User: The target is a DUF1877 family protein from Actinoplanes: MSLLGEFRRLPADLLEEIRATPRDAYDRLADLDDMLDLDRSWERLAKLIDRTGFPLNPITAGTPFPDEHHAFGRAGGSRALTIEEVAAAAERLSQVPFDVLQANLRPLLETEPISPQSFESQMLGWPFDPRLDVNRLKAEREQAVRITLAGSYSDLVRFFCVAAEKQDCTVFWVE

The starting design is a 75-residue minibinder: RRRRRAPATSPLDELIQDVEEEIEYFIKTVARILKVAADGGEFGFTEDAYIQALKTEFDDLLFRIQFLIRQYLSQ

Predicted structure:
């Protein structure tokens, strides 16, 4: 439930320095100031990017970092993107407006399992209130999700454009 | 930003930690909605849409807390 996704950007020489001290990788990366916090939005955003058909998904792509044995975090472990991968991702992110991604939002939400903690689950198990308009409530939740994902995507684009301009690498992980 | 929480030492401590986590997520979500509203013209959402999104996220928080309390009381 509480899976939080985040990025760091850093120069390639620092990335290699951290790779040489793999047991310290989490602590050193977590202390970097150049970060993007996608919080709980990372997974839906990654899935929208996949459904849109990017050549490289900046959230899920890359190689285990510092290596397969020392990668940390959840959901497949921490992964790094090279300078070249960051530049390619930034170019594609700049070309694709959120309106293109959001076309897949409703289909994505309809495939999500109903969580015991979700509003929909609680509505089904909650004492009846005849004044509730379930369809309106679902539409309002979809719109709230759309607004927050619009912001997360904008932040992702901006972060990757800065990273590409500075010729940085990135590392992504899930807590 | 990385913060590791101490492991819960009791079912009540676990409930409190879970509620705190939901409140922290709500605060981040509100900040994100406000940031989108401040960038306003780029996204094309109306003022009413932002206000409704805030109300919707607050209602969602209350339902999540209510679920956690029920789960605790049913043990």
């Amino acid at each position: 439930m509480s899976l939080l996704g985040e990025f760091r950007r850093l120069p390639a020489d620092l990335l290699e320095e951290i790779r040489a001290t793999p047991r310290d990788a989490y602590d050193r990366l977590a202390d970097l100031d150049d970060m993007l916090d996608l919080d709980r939005s990372w997974e839906r955003l990654a899935k929208l990017i996949d459904r849109t058909g990017f050549p490289l998904n900046p959230i899920t792509a890359g190689t285990p970092f510092p290596d397969e044995h020392h990668a940390f975090g959840r959901a497949g472990g921490s992964r790094a993107l090279t300078i070249e991968e960051v530049a390619a991702a930034a170019e594609r992110l700049s070309q694709v407006p959120f309106d293109v991604l959001q076309a897949n939002l409703r289909p994505l939400l309809e495939t999500e399992p109903i969580s015991p903690q979700s509003f929909e689950s609680q509505m089904l198990g909650w004492p009846f209130d005849p004044r509730l308009d379930v369809n309106r409530l679902k539409a309002e939740r979809e719109q709230a999700v759309r607004i927050t994902l619009a912001g997360s995507y904008s932040d992702l684009v901006r972060f990757f454009c800065v990273a590409a301009e500075k010729q940085d690498c990135t590392v992504f992980w899930v807590e | 930003r990385r913060r590791r929480r101490a492991p819960a030492t009791s079912p009540l401590d676990e409930l409190i930690q879970d509620v705190e986590e939901e409140i922290e997520y709500f605060i981040k979500t509100v900040a994100r909605i406000l940031k989108v509203a401040a960038d306003g013209g780029e996204f094309g959402f109306t003022e009413d849409a932002y206000i409704q999104a805030l109300k919707t996220e607050f209602d969602d928080l209350l339902f999540r807390i209510q679920f956690l309390i029920r789960q605790y009381l049913s043990q």

How does it sit?

Model: The binder's first helix sets E22, K28, R32 and K35 against target charges at D37, D39, R40 and D155. Binder I33, V36, F45 and Y50 surround target I147, while the second helix runs past target A144, R141 and Q122. All structures and binding outcomes here are computed, not measured.

User: The first trial makes R4→Y, E42→D and F45→V. Binder R4 rests on target Y26, E42 has no stable partner, and F45 covers target Q143, R146, I147 and A150. How does affinity compare with the start?

Model: It is predicted to fall far short. Y4 only grazes the target, and V45 keeps just target I147. Valine probably covers too little of that helix, though the replacements are not tested separately.

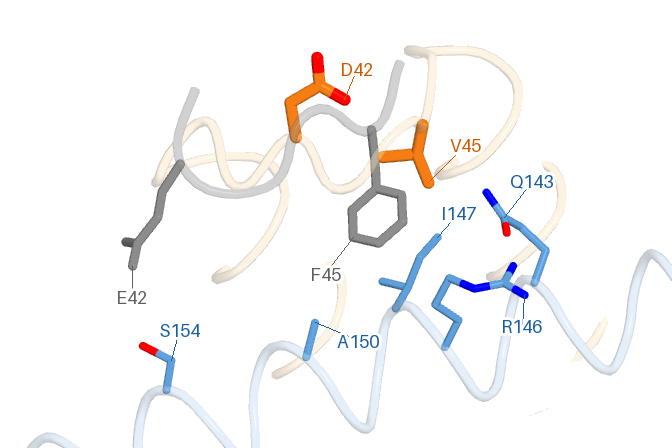
F45→V and E42→D, with old side chains gray, new ones orange, and target residues including Q143, R146 and I147 blue. Throughout, dashed lines are the polar contacts of just the one model drawn; the discussion ignores those that don't recur across predictions.

User: Binder E22 pairs with target R40, R32 with target D39 and D155, and Q66 touches target W126. Do E22→Q, R32→Y and Q66→F cost any binding?

Model: Yes, predicted binding drops. Y32 hydrogen-bonds to target D155 and F66 keeps target W126, but Q22 disengages. The lost salt bridges may outweigh the new contacts.

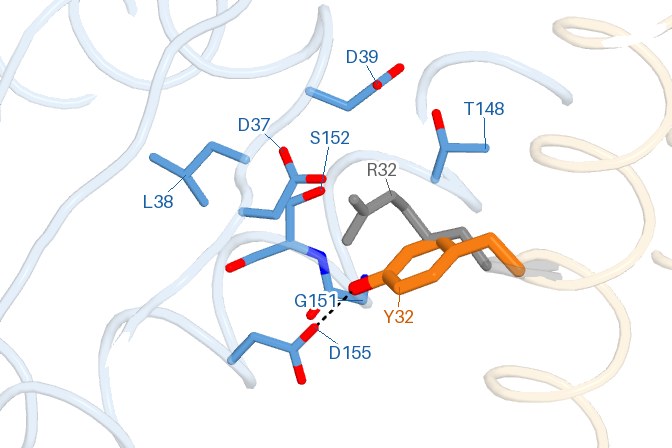
R32→Y beside target D39, T148, S152 and D155.

User: Binder K35 pairs with target D155, A49 grazes target Q143 and I147, and Q52 meets target E140. Are K35→Q, A49→S and Q52→W beneficial, detrimental or neutral?

Model: Strongly detrimental, as modelled. S49 and W52 keep the same neighbours, while Q35 loses its salt bridge, suggesting that positive charge helps there.

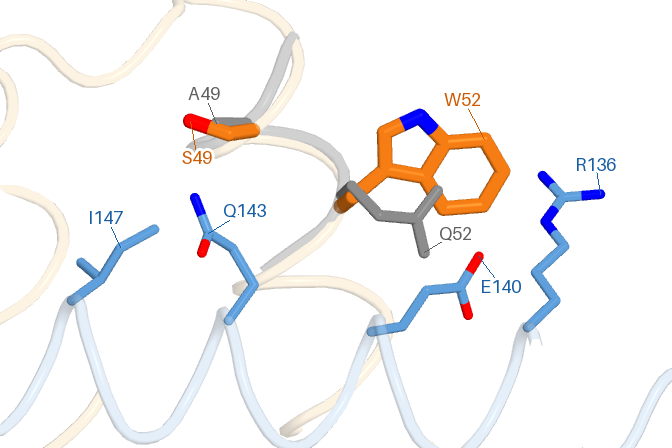
Q52→W and A49→S near target E140, Q143 and I147.

User: Binder R2 brushes target Y26, A30 and E175, A49 grazes the target, and L62 has no lasting contact. Do R2→S, A49→Q and L62→V enhance affinity?

Model: No, predicted affinity is comparable, so they are not kept. S2 skims target L4, Q49 stays marginal and V62 makes no contact, which may explain the lack of change.

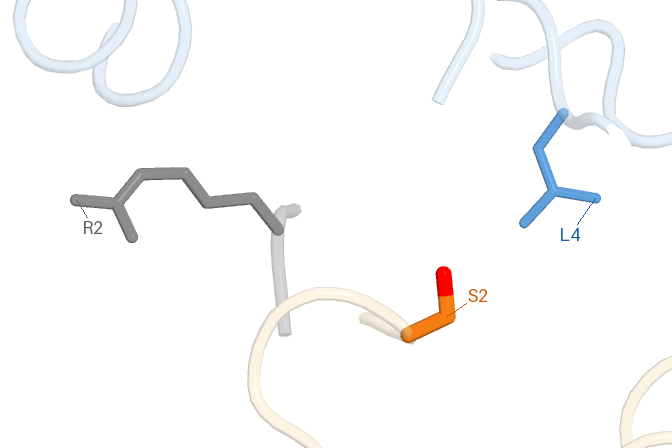
R2→S near target L4, with the old binder overlaid on the new pose.

User: Binder R1 lightly touches target A30 and M35, as E21 does target R40 and T29 target T148. Would R1→M, E21→D and T29→S bind less well?

Model: Yes, far less well in the prediction. None of the new residues holds a contact, but such faint losses do not explain so large a drop.

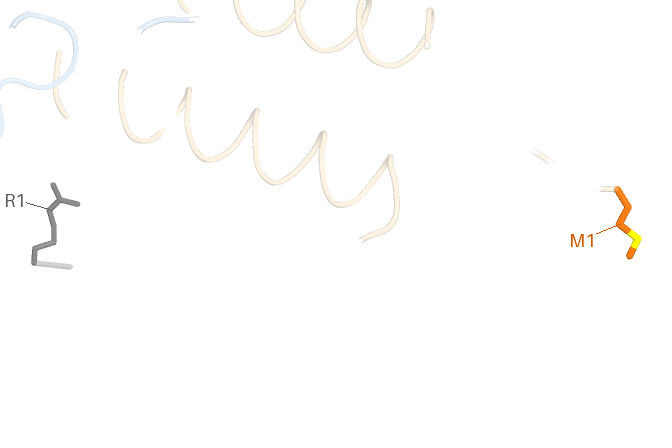
R1→M, with the old binder overlaid on the new pose.

User: Binder T56 lies against target R141 and A144, while E21 and E57 graze target R40 and A144 respectively. Would E21→D, T56→A and E57→N compromise the hold?

Model: Yes, the modelled hold weakens. All three new residues make only glancing contacts, and binder K35 loses its bridge to target D155. That loss and alanine's thinner packing may both contribute.

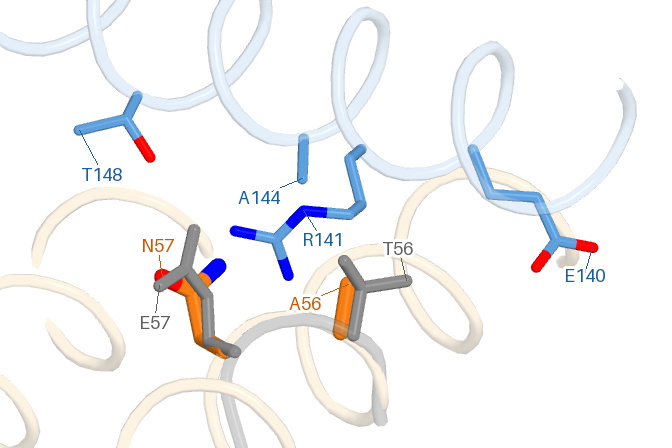
T56→A and E57→N beside target R141, A144 and T148.

User: Binder Y50 leans on target I147, while R2 and E57 only brush the target. How do R2→A, Y50→G and E57→R compare with the current lead?

Model: Predicted binding falls far short, with no reliable placement of the binder. Glycine removes a packing ring and may destabilize the second helix.

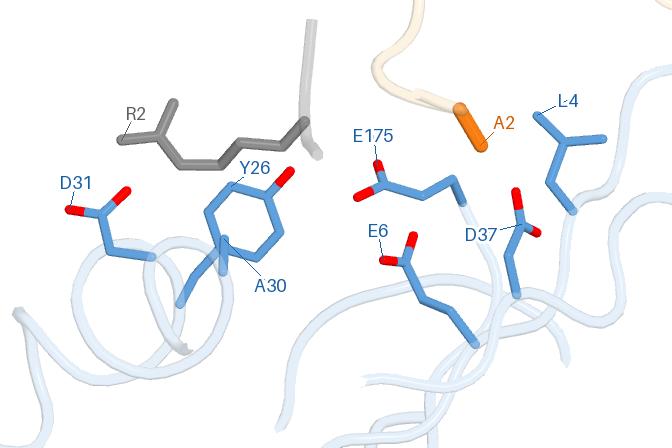
R2→A near target Y26, A30 and E175, with the variant overlaid on the earlier pose.

User: Binder Y25 rests on target R40, Q52 on target E140, and R70 grazes target G125 and W126. Is there a cost to Y25→N, Q52→M and R70→Y?

Model: Yes, a large predicted loss. N25 shifts to target L4, M52 keeps its partner and Y70 makes no contact. Binder V36 also leaves target I147, so the first helix may sit less well.

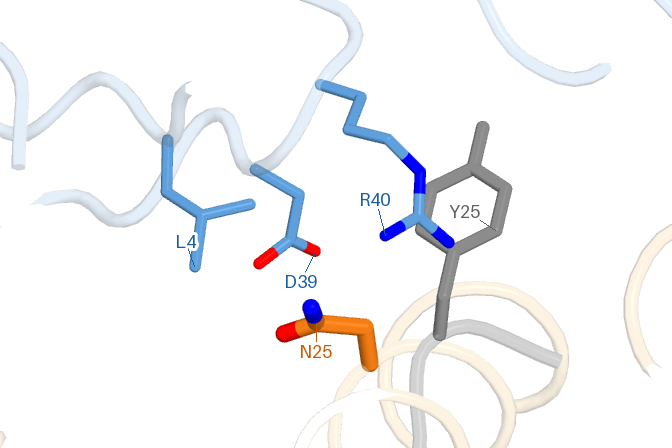
Y25→N with target L4, D39 and R40.

User: Binder R2 brushes the target, R32 bonds with target D37, D39, S152 and D155, and F63 meets target Q122. Which label fits R2→S, R32→I and F63→A: beneficial, detrimental or neutral?

Model: Beneficial in the prediction, and this becomes the current lead. S2 hydrogen-bonds to target E6, I32 sits on target T148 and G151, and A63 meets target F119. Binder K28 picks up target D39. Compact side chains may fit closely enough to offset the lost polar network.

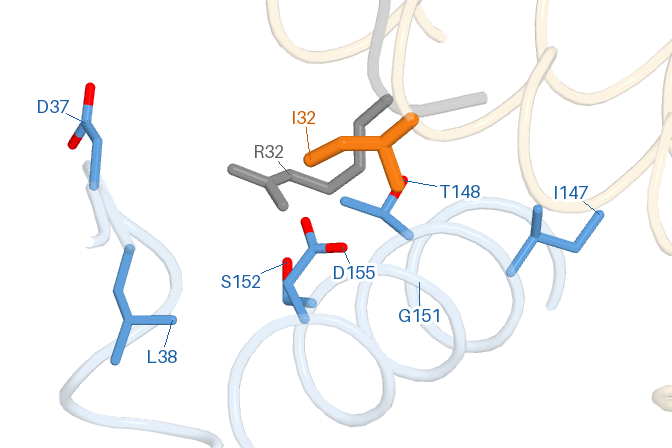
R32→I beside target T148, G151, S152 and D155.

User: Binder A49 grazes target Q143 and I147, T56 touches target A144, and D59 has no stable partner. Is affinity enhanced by A49→Q, T56→V and D59→N?

Model: No, computed affinity is comparable, and the current lead stays. Q49, V56 and N59 add packing against target Q143, E140 and F119 respectively, so extra contacts need not bring a gain.

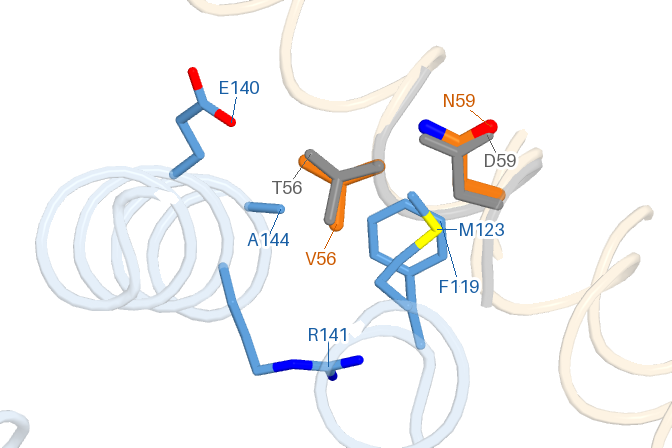
T56→V and D59→N near target F119, E140 and A144.

User: Binder R1 skims target R8, A30, D31 and D33, A49 remains marginal, and K55 has no lasting contact. Would R1→K, A49→Q and K55→I bind less well?

Model: No, they are predicted to bind better, and all three carry forward. K1 forms a backbone hydrogen bond with target A30, while Q49 and I55 add no firm contact. Binder S2 gains target Y26, and E21 pairs with target R40. A better-seated tail may contribute.

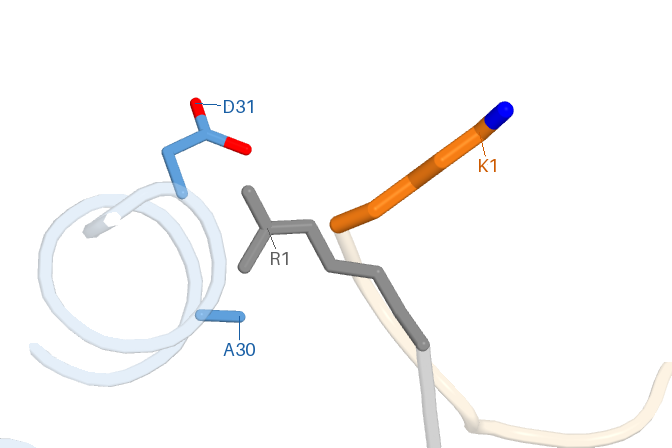
R1→K near target A30 and D31, with the old binder overlaid on the new pose.

User: Binder R5 touches target M1, E22 pairs with target R40, and F43 rests on target A150. Would R5→D, E22→N and F43→L compromise the hold?

Model: Yes, severely, as modelled. L43 keeps its partner, but D5 and N22 disengage and the first three binder residues lose contacts. The missing salt bridge and loosened tail are plausible causes.

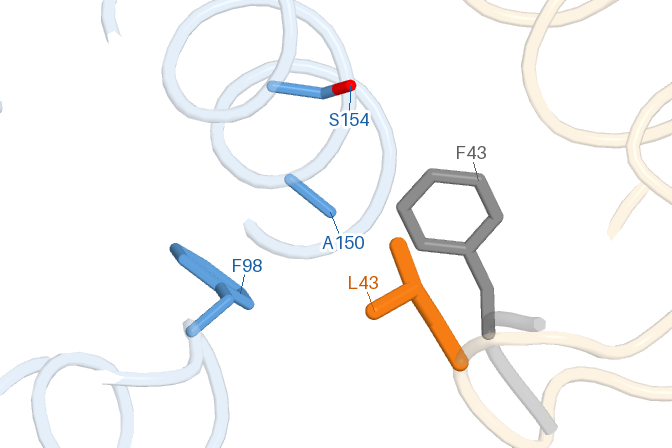
F43→L beside target F98, A150 and S154.

User: Binder E22 pairs with target R40, F45 covers the patch around target I147, and T56 meets target R141 and A144. How do E22→D, F45→G and T56→I compare with the current lead?

Model: They fall far short in predicted affinity, and no dependable pose emerges. Glycine strips away the ring, and aspartate may be too short for the salt bridge.

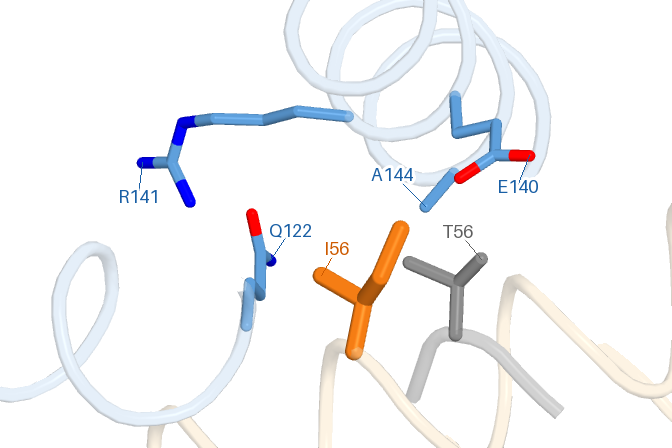
T56→I with target E140, R141 and A144.

User: Binder K1 bonds to target A30, R3 pairs with target E6 and D37, and K28 with target D37 and D39. Do K1→R, R3→Q and K28→M cost anything?

Model: Yes, predicted binding declines. R1 moves to target M35, Q3 disengages, and M28 touches both aspartates without pairing charges. This acidic patch probably prefers positive partners.

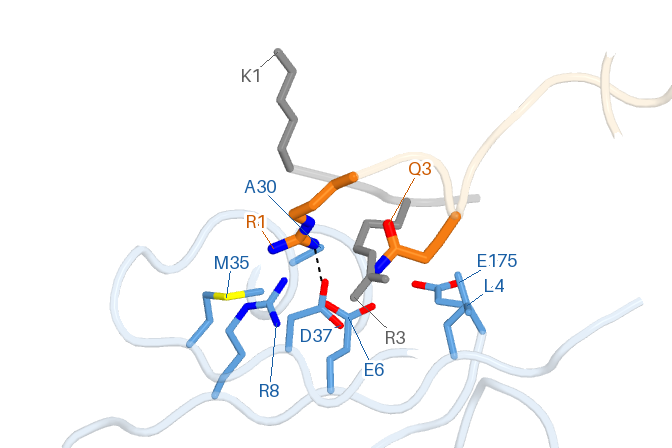
R3→Q and K1→R near target E6, A30, M35 and D37.

User: Binder K28 bridges target D37 and D39, F45 covers target I147 and its neighbours, and A53 meets target A144. How would you label K28→P, F45→L and A53→K?

Model: Strongly detrimental by prediction, with no trustworthy pose. Proline may disrupt the helix, leucine may cover too little, and lysine may crowd a tight spot.

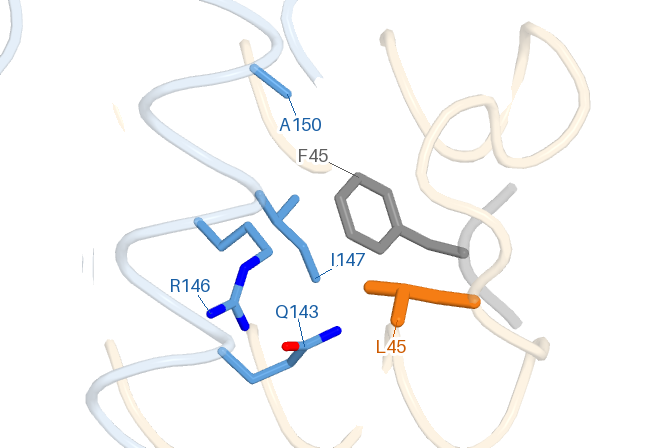
F45→L near target Q143, R146 and I147, with the variant overlaid on the earlier pose.

User: Binder A6 has no stable partner, Y25 rests on target R40, and F43 on target A150. Do A6→P, Y25→H and F43→Y enhance affinity?

Model: Yes, predicted affinity rises, making this the current lead. H25 keeps target R40 and hydrogen-bonds to target D39, while Y43 retains its packing. The new bond may help, and P6, though making no contact, could stiffen the tail.

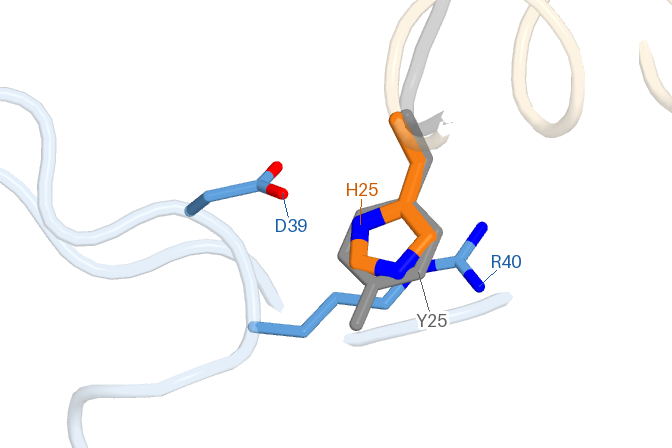
Y25→H beside target D39 and R40.

User: Binder I32 sits on target T148 and G151, I33 on target I147, and A63 contacts target F119 and Q122. Would I32→A, I33→L and A63→G bind less well?

Model: Yes, much less well, as computed. L33 keeps its partner, but A32 loses contact and G63 merely skims target Q117. Both are probably too small to fill their sites.

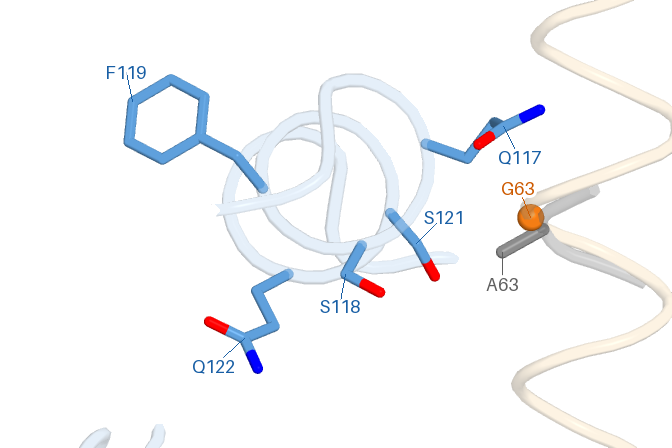
A63→G near target Q117, F119 and Q122.

User: Binder R3 pairs with target E6 and D37, K35 with target D155, and Y50 leans on target I147. Would R3→Y, K35→M and Y50→S compromise the hold?

Model: Yes, the hold is expected to weaken. Y3 and M35 rest on target E175 and G151 respectively, and S50 hardly reaches target I147. The new packing apparently cannot make up for the lost charges and ring.

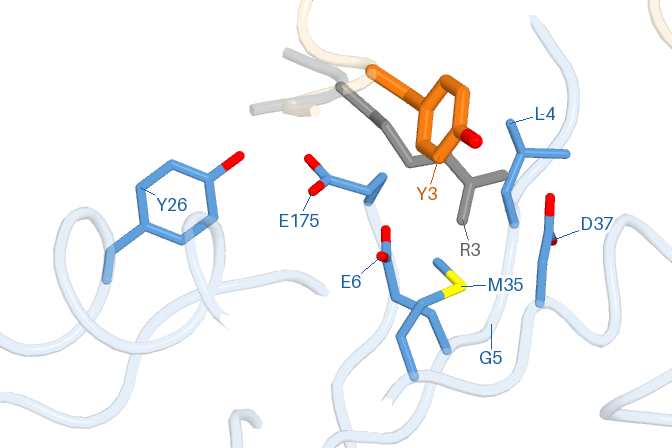
R3→Y near target E6, D37 and E175.

User: Which design is best overall?

Model: The one carrying R1→K, R2→S, A6→P, Y25→H, R32→I, F43→Y, A49→Q, K55→I and F63→A. It has a confidently modelled interface and is predicted to bind far better than the start.

Its sequence is: KSRRRPPATSPLDELIQDVEEEIEHFIKTVAIILKVAADGGEYGFTEDQYIQALITEFDDLLARIQFLIRQYLSQ

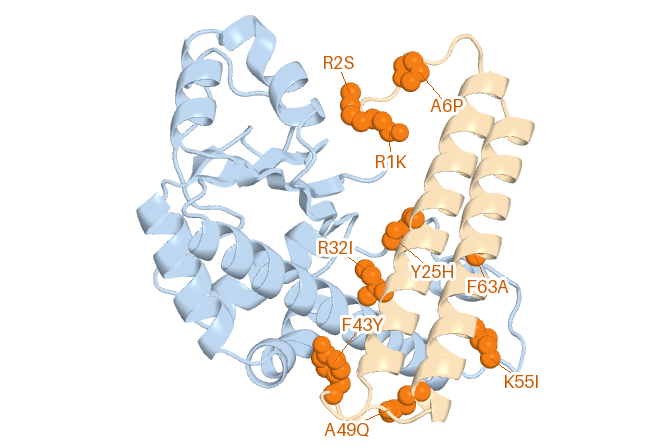
The final complex, with the target pale blue, the binder pale orange, and side chains that differ from the start as orange spheres.

User: What does this target want from a binder?

Model: Replacements come in groups, so individual preferences are inferred. The predictions favor hydrophobic cover over target I147 from binder I33, V36, F45 and Y50, with aromatic rings at 43, 45 and 50. They also favor matched charges: binder E22 against target R40, and binder R3, K28 and K35 against target E6, D37 and D155.

Elsewhere on the binder, they favor compact packing from isoleucine at 32 and alanine at 63, a hydrogen-bonding ring at 25, and a tail seated along target Y26 and A30. They disfavor neutralizing those paired charges, trading the rings for smaller non-aromatic side chains, and putting glycine or proline in the contacting helices.